# Side-chain changes in a minibinder against a Biomphalaria C-type lectin

The starting design is a 69-residue helical minibinder, and its target is a C-type lectin domain-containing protein from Biomphalaria. All structures and binding outcomes here are computed predictions, and none has been measured.

Target sequence: MRSVSVALMVIFFVQGEDTERNSSRHSRQVIRERNKRYSTIGIWDVKCHRNEGFVIERQADVKMCLFWGLTRDFKIFSAAKADCEAKGARLGVFKGAEKMTILKRKGASAYRHIWIGLDDIKTEGTFVWHDGTILPPSEYRPLYFAENRPDNINGADCVHYSRDLMLLDDHPCHYTYNHVCEKLIS

Starting design: MTRAERLRAAAEAGRRLARRVGLDPDSISNDPEDVAIYRQHIADMKEYGKPDYVRIANALEAILDAQQQ

Predicted starting complex, target first:
């Protein structure tokens, strides 16, 4: 049901779009209320939907504009990163409990693990989100890394959401996995 | 105990493990192309060799083997 959120938004817009054409005081109030709804949904939502294959993911007060690369076309980390960049996006940055909930919820649908925008390629042992912020070891658990991770086995510099552990794991960057792209909407 | 009965027993044990780690065993597709992908994923986890991944790989393999009987 990938279109359910979009269909619900369309149904909401259609319900708010009164086809009445009269200029009565009652009709103007209905039109004004419909316009408020469009303004509340906002330019951010419209901008996200303009990107082919991107969907809005919501959790509490958090929203993200994401492309879920959960097909059988698996990619090494660098190819996944390049695919996101070709879309004007980045590998997904999931800082905080609400964003991690978005990742976990959709990650259940992946074939394999999911490459995300977190790595320690520049400085071994220093994991950096692709927005440039460091993930300090004091924050690794319980929200992010699985038990006994990161462990840097076999030069594991790239981070995926492990479908099988339901948390983050550091892994060699040459493994081929699913991925997720994040579009920053300004 | 027959081969089929051993396979079902192994798959049930595999399903119990999958549920304990939060993986929905009913989300595993029977599509032959998807099964091939899952078997490669299982092989990769065993090759990587971390004990938790090996346990999960064995559970997934048992589930898939029972589905192909």
């Amino acid at each position: 049901m990938r279109s359910v959120s979009v269909a619900l938004m369309v149904i909401f817009f259609v319900q708010g779009e009164d086809t009445e054409r009269n200029s009565s005081r009652h009709s103007r109030q209905v039109i004004r209320e419909r316009n408020k709804r469009y303004s509340t949904i906002g330019i951010w939502d419209v901008k996200c939907h303009r990107n082919e294959g991107f969907v809005i993911e919501r959790q509490a007060d958090v929203k993200m504009c994401l492309f879920w690369g959960l097909t059988r076309d698996f990619k090494i980390f660098s190819a996944a990163k390049a695919d996101c960049e070709a879309k004007g996006a980045r590998l997904g940055v999931f800082k905080g409990a609400e964003k991690m909930t978005i990742l976990k919820r959709k990650g259940a649908s992946a074939y394999r693990h999911i490459w995300i925008g977190l790595d320690d390629i520049k400085t071994e042992g220093t994991f950096v989100w692709h927005d440039g912020t460091i993930l300090p070891p004091s924050e690794y658990r319980p929200l992010y890394f699985a038990e006994n991770r990161p462990d840097n086995i076999n030069g594991a510099d790239c981070v995926h959401y492990s479908r099988d552990l339901m948390l983050l794991d550091d892994h060699p960057c040459h493994y081929t996995y699913n991925h997720v792209c994040e579009k920053l909407i300004s | 105990m027959t081969r089929a009965e051993r396979l079902r027993a192994a798959a049930e044990a595999g399903r119990r493990l999958a549920r304990r780690v939060g993986l929905d065993p009913d989300s595993i597709s029977n599509d032959p192309e998807d099964v091939a992908i899952y078997r490669q994923h299982i092989a990769d986890m065993k090759e990587y060799g971390k004990p938790d991944y090996v346990r999960i790989a064995n559970a997934l393999e048992a589930i898939l083997d029972a589905q192909q009987q």

The binder lies against the target mainly through helix 2. Its E33 and D34 form salt bridges with target R72, and its I37 rests on target R72, F74 and Y111. Further along, binder H41, D44 and M45 face target R112, H113 and D164, while binder Y48 covers target I153, H171 and P172.

In the following loop and helix 3, binder K50 pairs with target D151 and D169, binder D52 pairs with target R149, and binder Y53 hydrogen-bonds to target S162 and D169. Each mutant carries one change to the binder and is compared with the baseline, the best design so far.

## 1. Y48K

Y48K, in helix 2, is strongly disfavored by the calculation. The tyrosine ring lies against target I153, H171 and P172, whereas the lysine mutant cannot be placed reliably. A flexible, charged side chain is probably a poor match for this largely nonpolar patch.

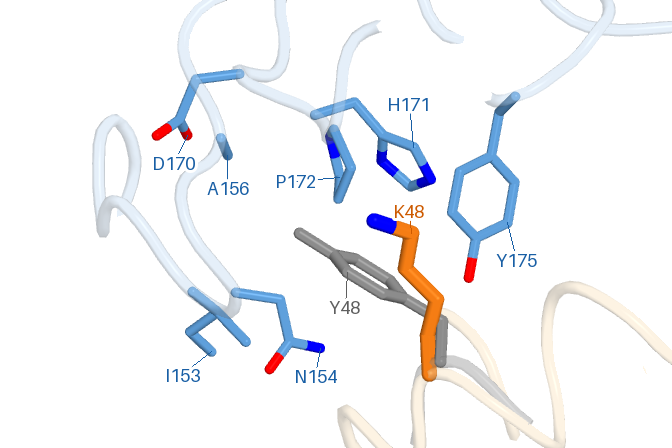
Y48K overlaid on the baseline pose near target I153, H171 and P172, with the old side chain in gray, the new one in orange and target residues in blue. Only one of the repeated predictions is pictured each time, with dashes for its possible hydrogen bonds; only those that persist from model to model count as bonds in the text.

## 2. M45H

With M45H, also in helix 2, the design is more likely to bind, by the model. Methionine only leans on target D164, while histidine hydrogen-bonds to both D164 and H113 and sits against the latter. A polar ring seems to suit this polar spot.

Elsewhere, binder I37 reaches target R112 and binder E47 gains a hydrogen bond to target Y175, while binder D34 and Y48 lose touch with target Y111 and I153, respectively. M45H joins the baseline.

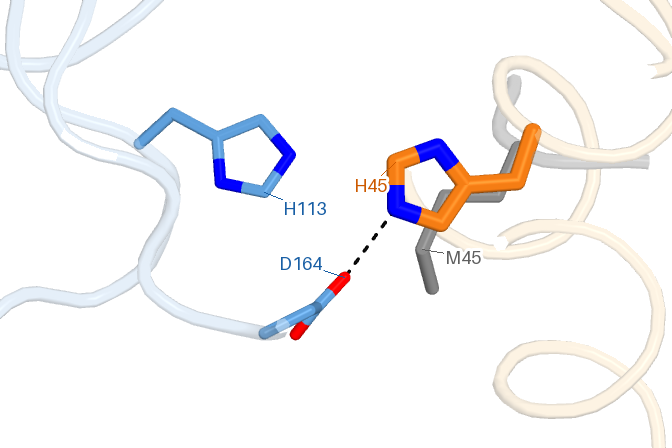
M45H beside target H113 and D164.

## 3. E47D

The calculation is essentially indifferent to E47D. Glutamate and the shorter aspartate both hydrogen-bond from helix 2 to target Y175, suggesting that the carboxylate can reach its partner at either length. The baseline keeps E47.

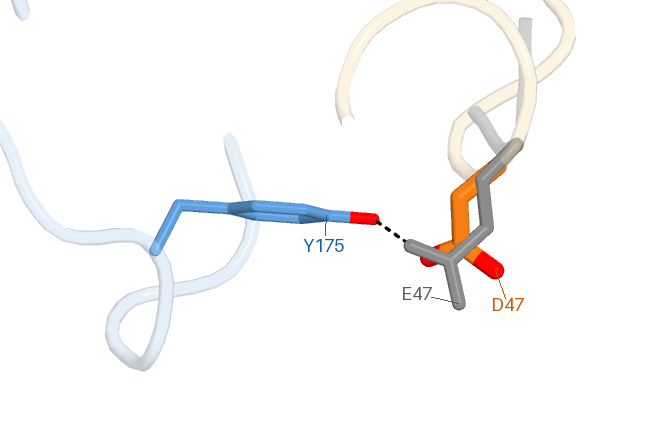
E47D next to target Y175.

## 4. Y53E

Y53E, in helix 3, makes binding far less likely in the model. The tyrosine hydrogen-bonds to target S162 and D169 and fits against D164, L165 and D169. With glutamate, no dependable arrangement emerges. The likely costs are the loss of the ring and a new negative charge near the target's aspartates.

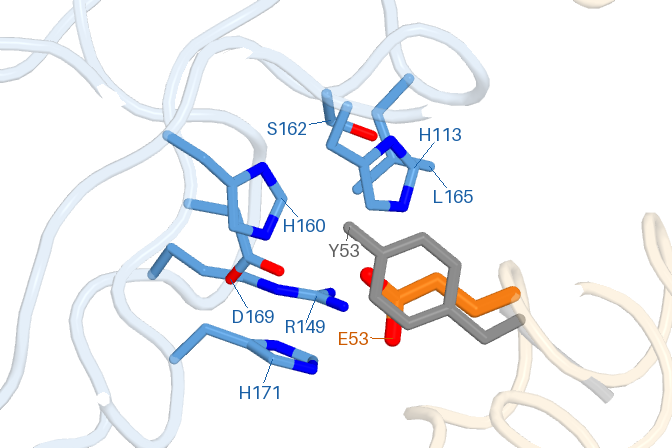
Y53E overlaid on the baseline pose among target H113, S162, L165 and D169.

## 5. D44H

The calculation strongly disfavors D44H. In the baseline, this helix 2 aspartate forms a salt bridge with target R112 and touches target Y175. The mutant's position on the target is uncertain. Histidine has no negative charge to offer the arginine, which plausibly explains the drop.

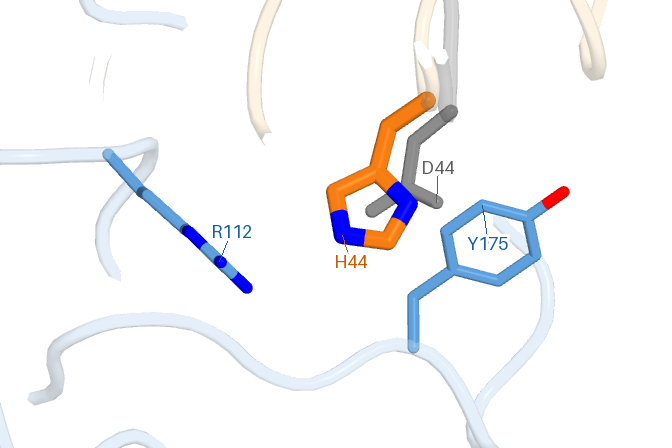
D44H with target R112 and Y175.

## 6. Y48I

Y48I is favored by the calculation. The baseline tyrosine touches target H171 and P172, and isoleucine keeps both while also meeting I153 and N154. Nearby, binder K50 comes into contact with target I153. A compact, branched hydrocarbon appears to fit this patch better than a long aromatic side chain. Y48I is carried forward with M45H.

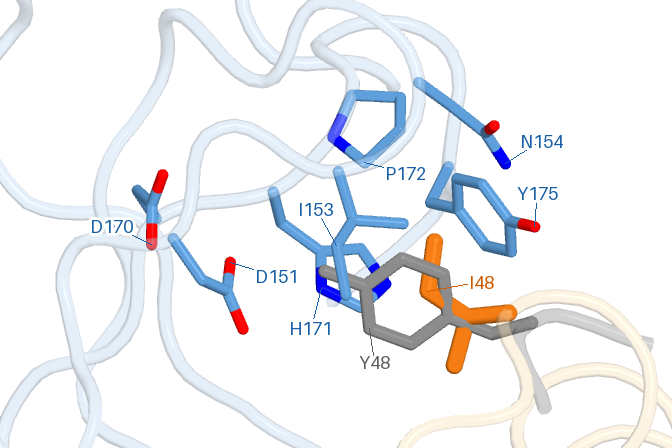
Y48I among target I153, N154, H171 and P172.

## 7. H41Y

The H41Y mutant is much less likely to bind, by the model. Histidine, in the middle of helix 2, hydrogen-bonds to target R112 and D164. Tyrosine keeps the bond to D164 and still lies against R112 and H113, but no longer hydrogen-bonds to R112.

Target R112 also loses its salt bridge with binder D44 and its contact with binder I37. The larger ring may be disturbing the whole arrangement around this arginine.

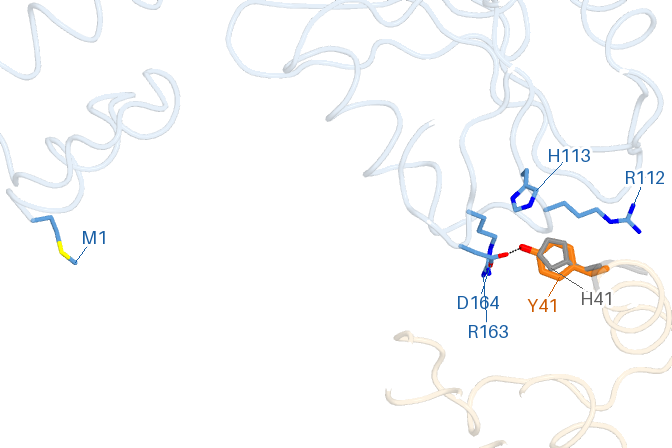
H41Y near target R112, H113, R163 and D164.

## 8. H45K

H45K is heavily disfavored by the calculation. Histidine rests on target H113 and hydrogen-bonds to target D164, while lysine leaves the model without a trustworthy placement. Lysine could in principle pair with the aspartate, so the result suggests that ring shape and bonding geometry matter more here than opposite charge.

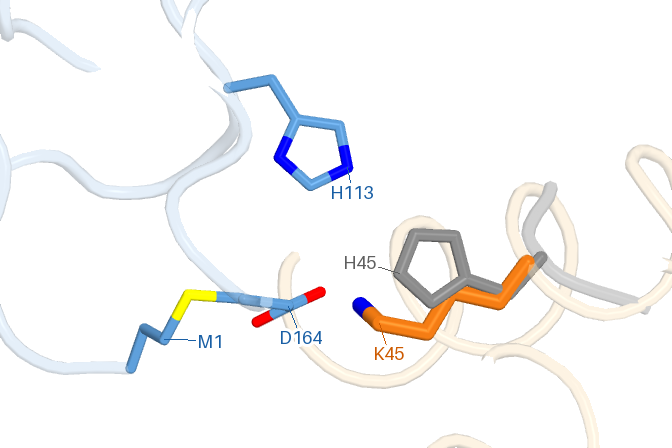
H45K overlaid on the baseline pose beside target H113 and D164.

## 9. A18L

A18L, in helix 1, is strongly favored by the calculation. Neither alanine nor leucine makes lasting contact with the target here, but binder L23, in the following loop, now touches target D164.

The contacts alone do not explain so large a gain. Leucine may fill space within the binder and steady that loop. A18L enters the baseline alongside M45H and Y48I.

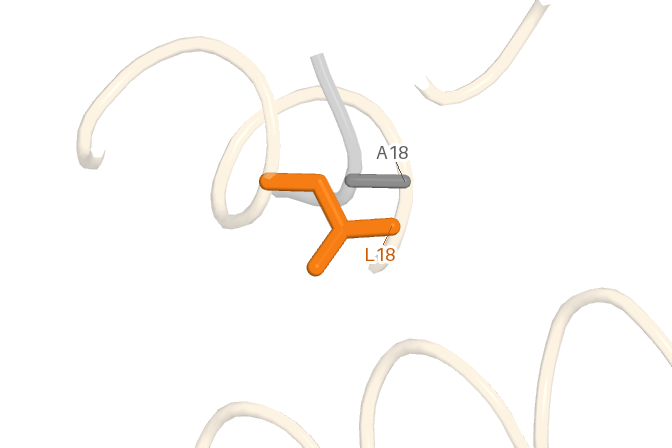
A18L, with no target residue close enough to be drawn.

## 10. Y53K

By the model, Y53K leaves the design far less likely to bind. The baseline tyrosine nestles against target H113, L165 and D169 and hydrogen-bonds to S162 and D169. The lysine mutant has no reliable binding mode. Since both charges fare badly, the missing ring and hydroxyl are a likelier explanation than charge repulsion alone.

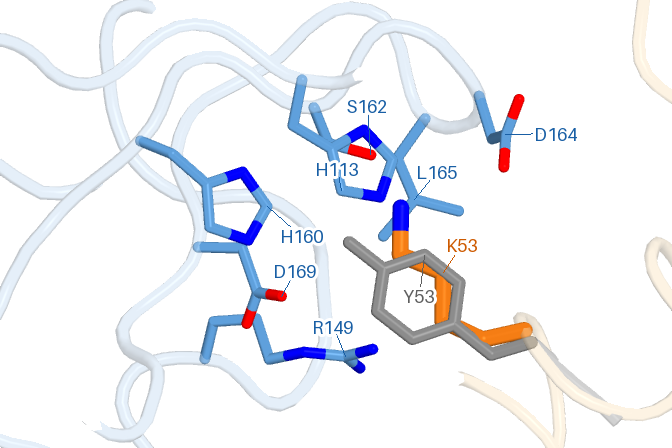
Y53K overlaid on the baseline pose among target H113, S162, L165 and D169.

## 11. I37D

The calculation disfavors I37D by a wide margin. From helix 2, isoleucine spans target R72, F74, Y111 and R112. Aspartate touches only R72, with which it forms a salt bridge, and binder H41 and D44 lose their interactions with target R112. The new charge pair apparently cannot make up for the lost nonpolar contact and the disruption at R112.

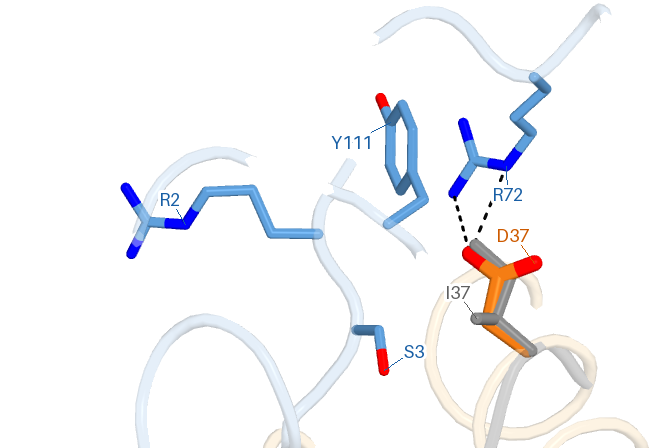
I37D near target R72 and Y111, with the baseline binder overlaid on the mutant's pose.

## 12. H45L

H45L makes the design much less likely to bind in the model. Histidine's contacts with target H113 and D164 give way to an uncertain placement. Leucine is roughly similar in size, but its side chain cannot hydrogen-bond, which suggests that filling this space is not enough.

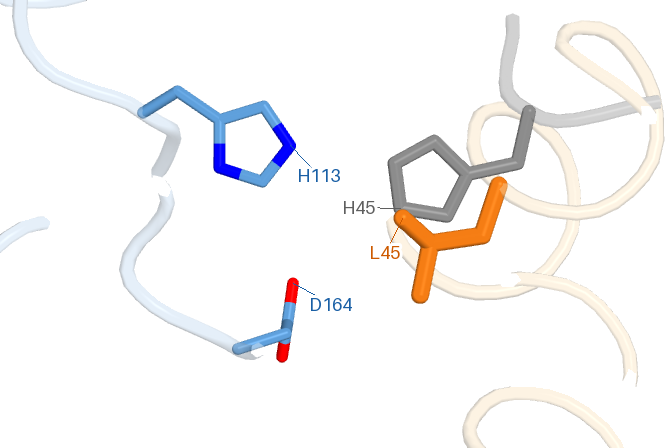
H45L beside target H113 and D164.

## 13. Y53E

Y53E, now made on a baseline that includes Y48I and A18L, is again strongly disfavored by the calculation. Without tyrosine's hydrogen bonds to target S162 and D169 and its fit against H113 and L165, the model settles on no convincing complex. The gains elsewhere do not appear to make this residue dispensable.

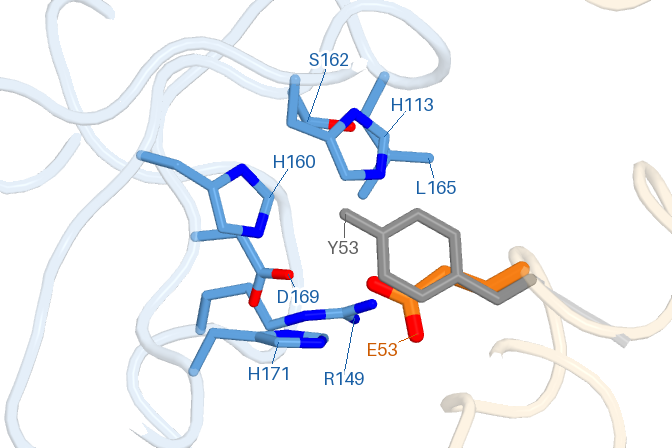
Y53E overlaid on the baseline pose near target H113, S162, L165 and D169.

## 14. I48V

The I48V mutant is about as likely to bind as the baseline, by the model. Valine stays against target H171 and P172 and trades I153 for Y175. Binder Q40 gains a hydrogen bond to target T176, and target H171 gains a hydrogen bond from binder K50 and contact with binder Y53.

Either branched nonpolar residue seems to serve, even without reaching target I153. The baseline keeps I48.

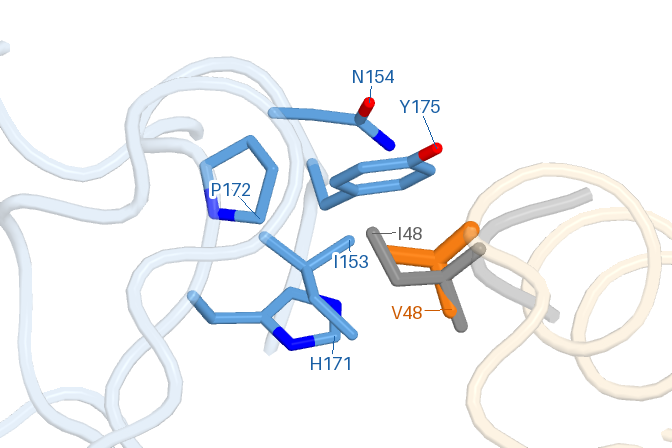
I48V among target I153, H171, P172 and Y175.

## 15. H45M

H45M, which restores the starting residue, is strongly disfavored by the calculation. It removes the ring that meets target H113 and hydrogen-bonds to D164, and the mutant cannot be positioned with confidence.

The direction agrees with the earlier M45H result, though the contacts do not explain why the difference is larger on this baseline.

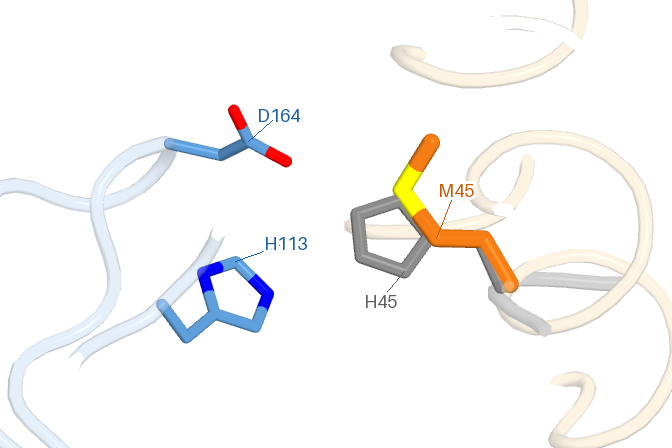
H45M overlaid on the baseline pose beside target H113 and D164.

## 16. H41E

H41E is neither favored nor disfavored by the calculation. In place of histidine's hydrogen bonds to target R112 and D164, glutamate forms a salt bridge with R112 and a hydrogen bond to H113, but it brings its negative charge close to D164.

Binder Q40 gains a hydrogen bond to target T176, and binder Y53 shifts its contact from target H113 to D164. Binder H45 and D52 no longer rest on target H113 and L165, respectively. The gains and losses seem to cancel, and H41 stays.

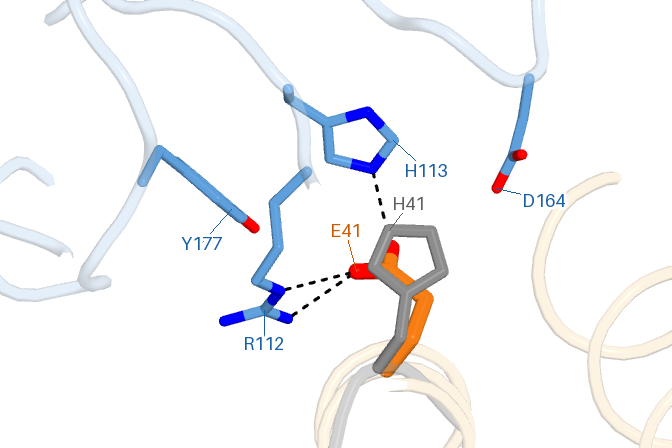
H41E with target R112, H113 and D164.

## 17. D34E

D34E, early in helix 2, leaves the modelled likelihood of binding about the same. Both acids form a salt bridge with target R72, and the longer glutamate also touches target Y111 without evident benefit. The baseline keeps D34.

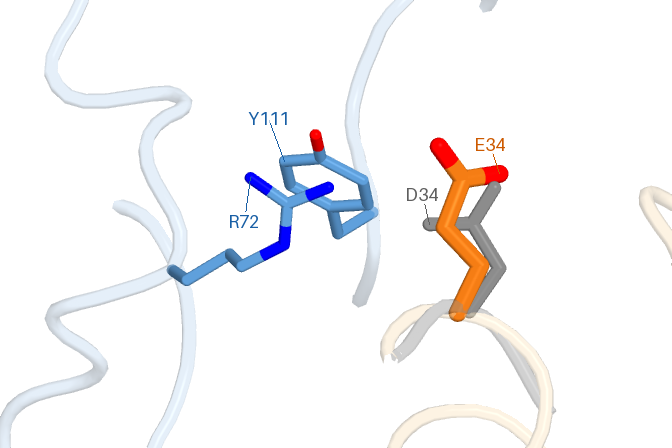
D34E beside target R72 and Y111.

## The final design

The best design combines A18L, M45H and Y48I. The calculation favors it strongly over the start and predicts its interface with confidence.

Final sequence: MTRAERLRAAAEAGRRLLRRVGLDPDSISNDPEDVAIYRQHIADHKEIGKPDYVRIANALEAILDAQQQ

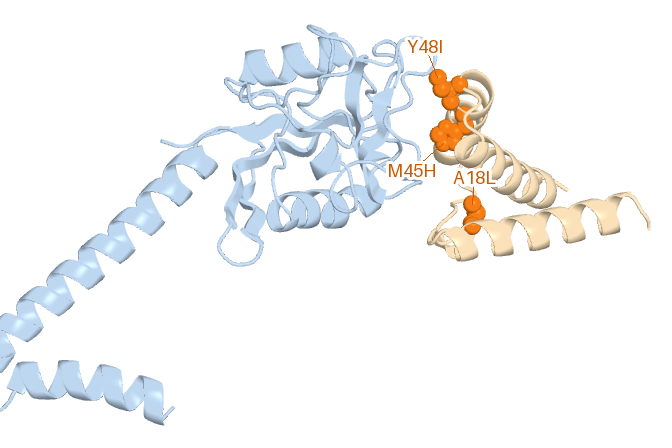
The whole final complex, with the target in pale blue, the binder in pale orange and the side chains changed by A18L, M45H and Y48I as orange spheres.

## What this target wants from a binder

The predictions favor a close polar fit around target R112, H113 and D164. At binder position 45 they prefer histidine to methionine, leucine or lysine, probably for its hydrogen-bonding ring. At position 44 they prefer aspartate, paired with target R112, to histidine. Position 41 accepts histidine or glutamate, both of which bond to that arginine, while the bulkier tyrosine is best avoided.

On either side, the model favors nonpolar contact: isoleucine at binder position 37 against target F74 and Y111, and isoleucine or valine at position 48 against target H171 and P172. At binder position 53 it favors tyrosine, which combines ring contact with hydrogen bonds to target S162 and D169. Every charged replacement tried at these three positions is strongly disfavored.

Binder positions 34 and 47 tolerate either aspartate or glutamate. The salt bridges of binder E33, K50 and D52 remain in the final model, but their importance is untested. Away from the interface, the predictions strongly favor leucine over alanine at binder position 18, possibly because it supports the fold that holds the contacting residues in place.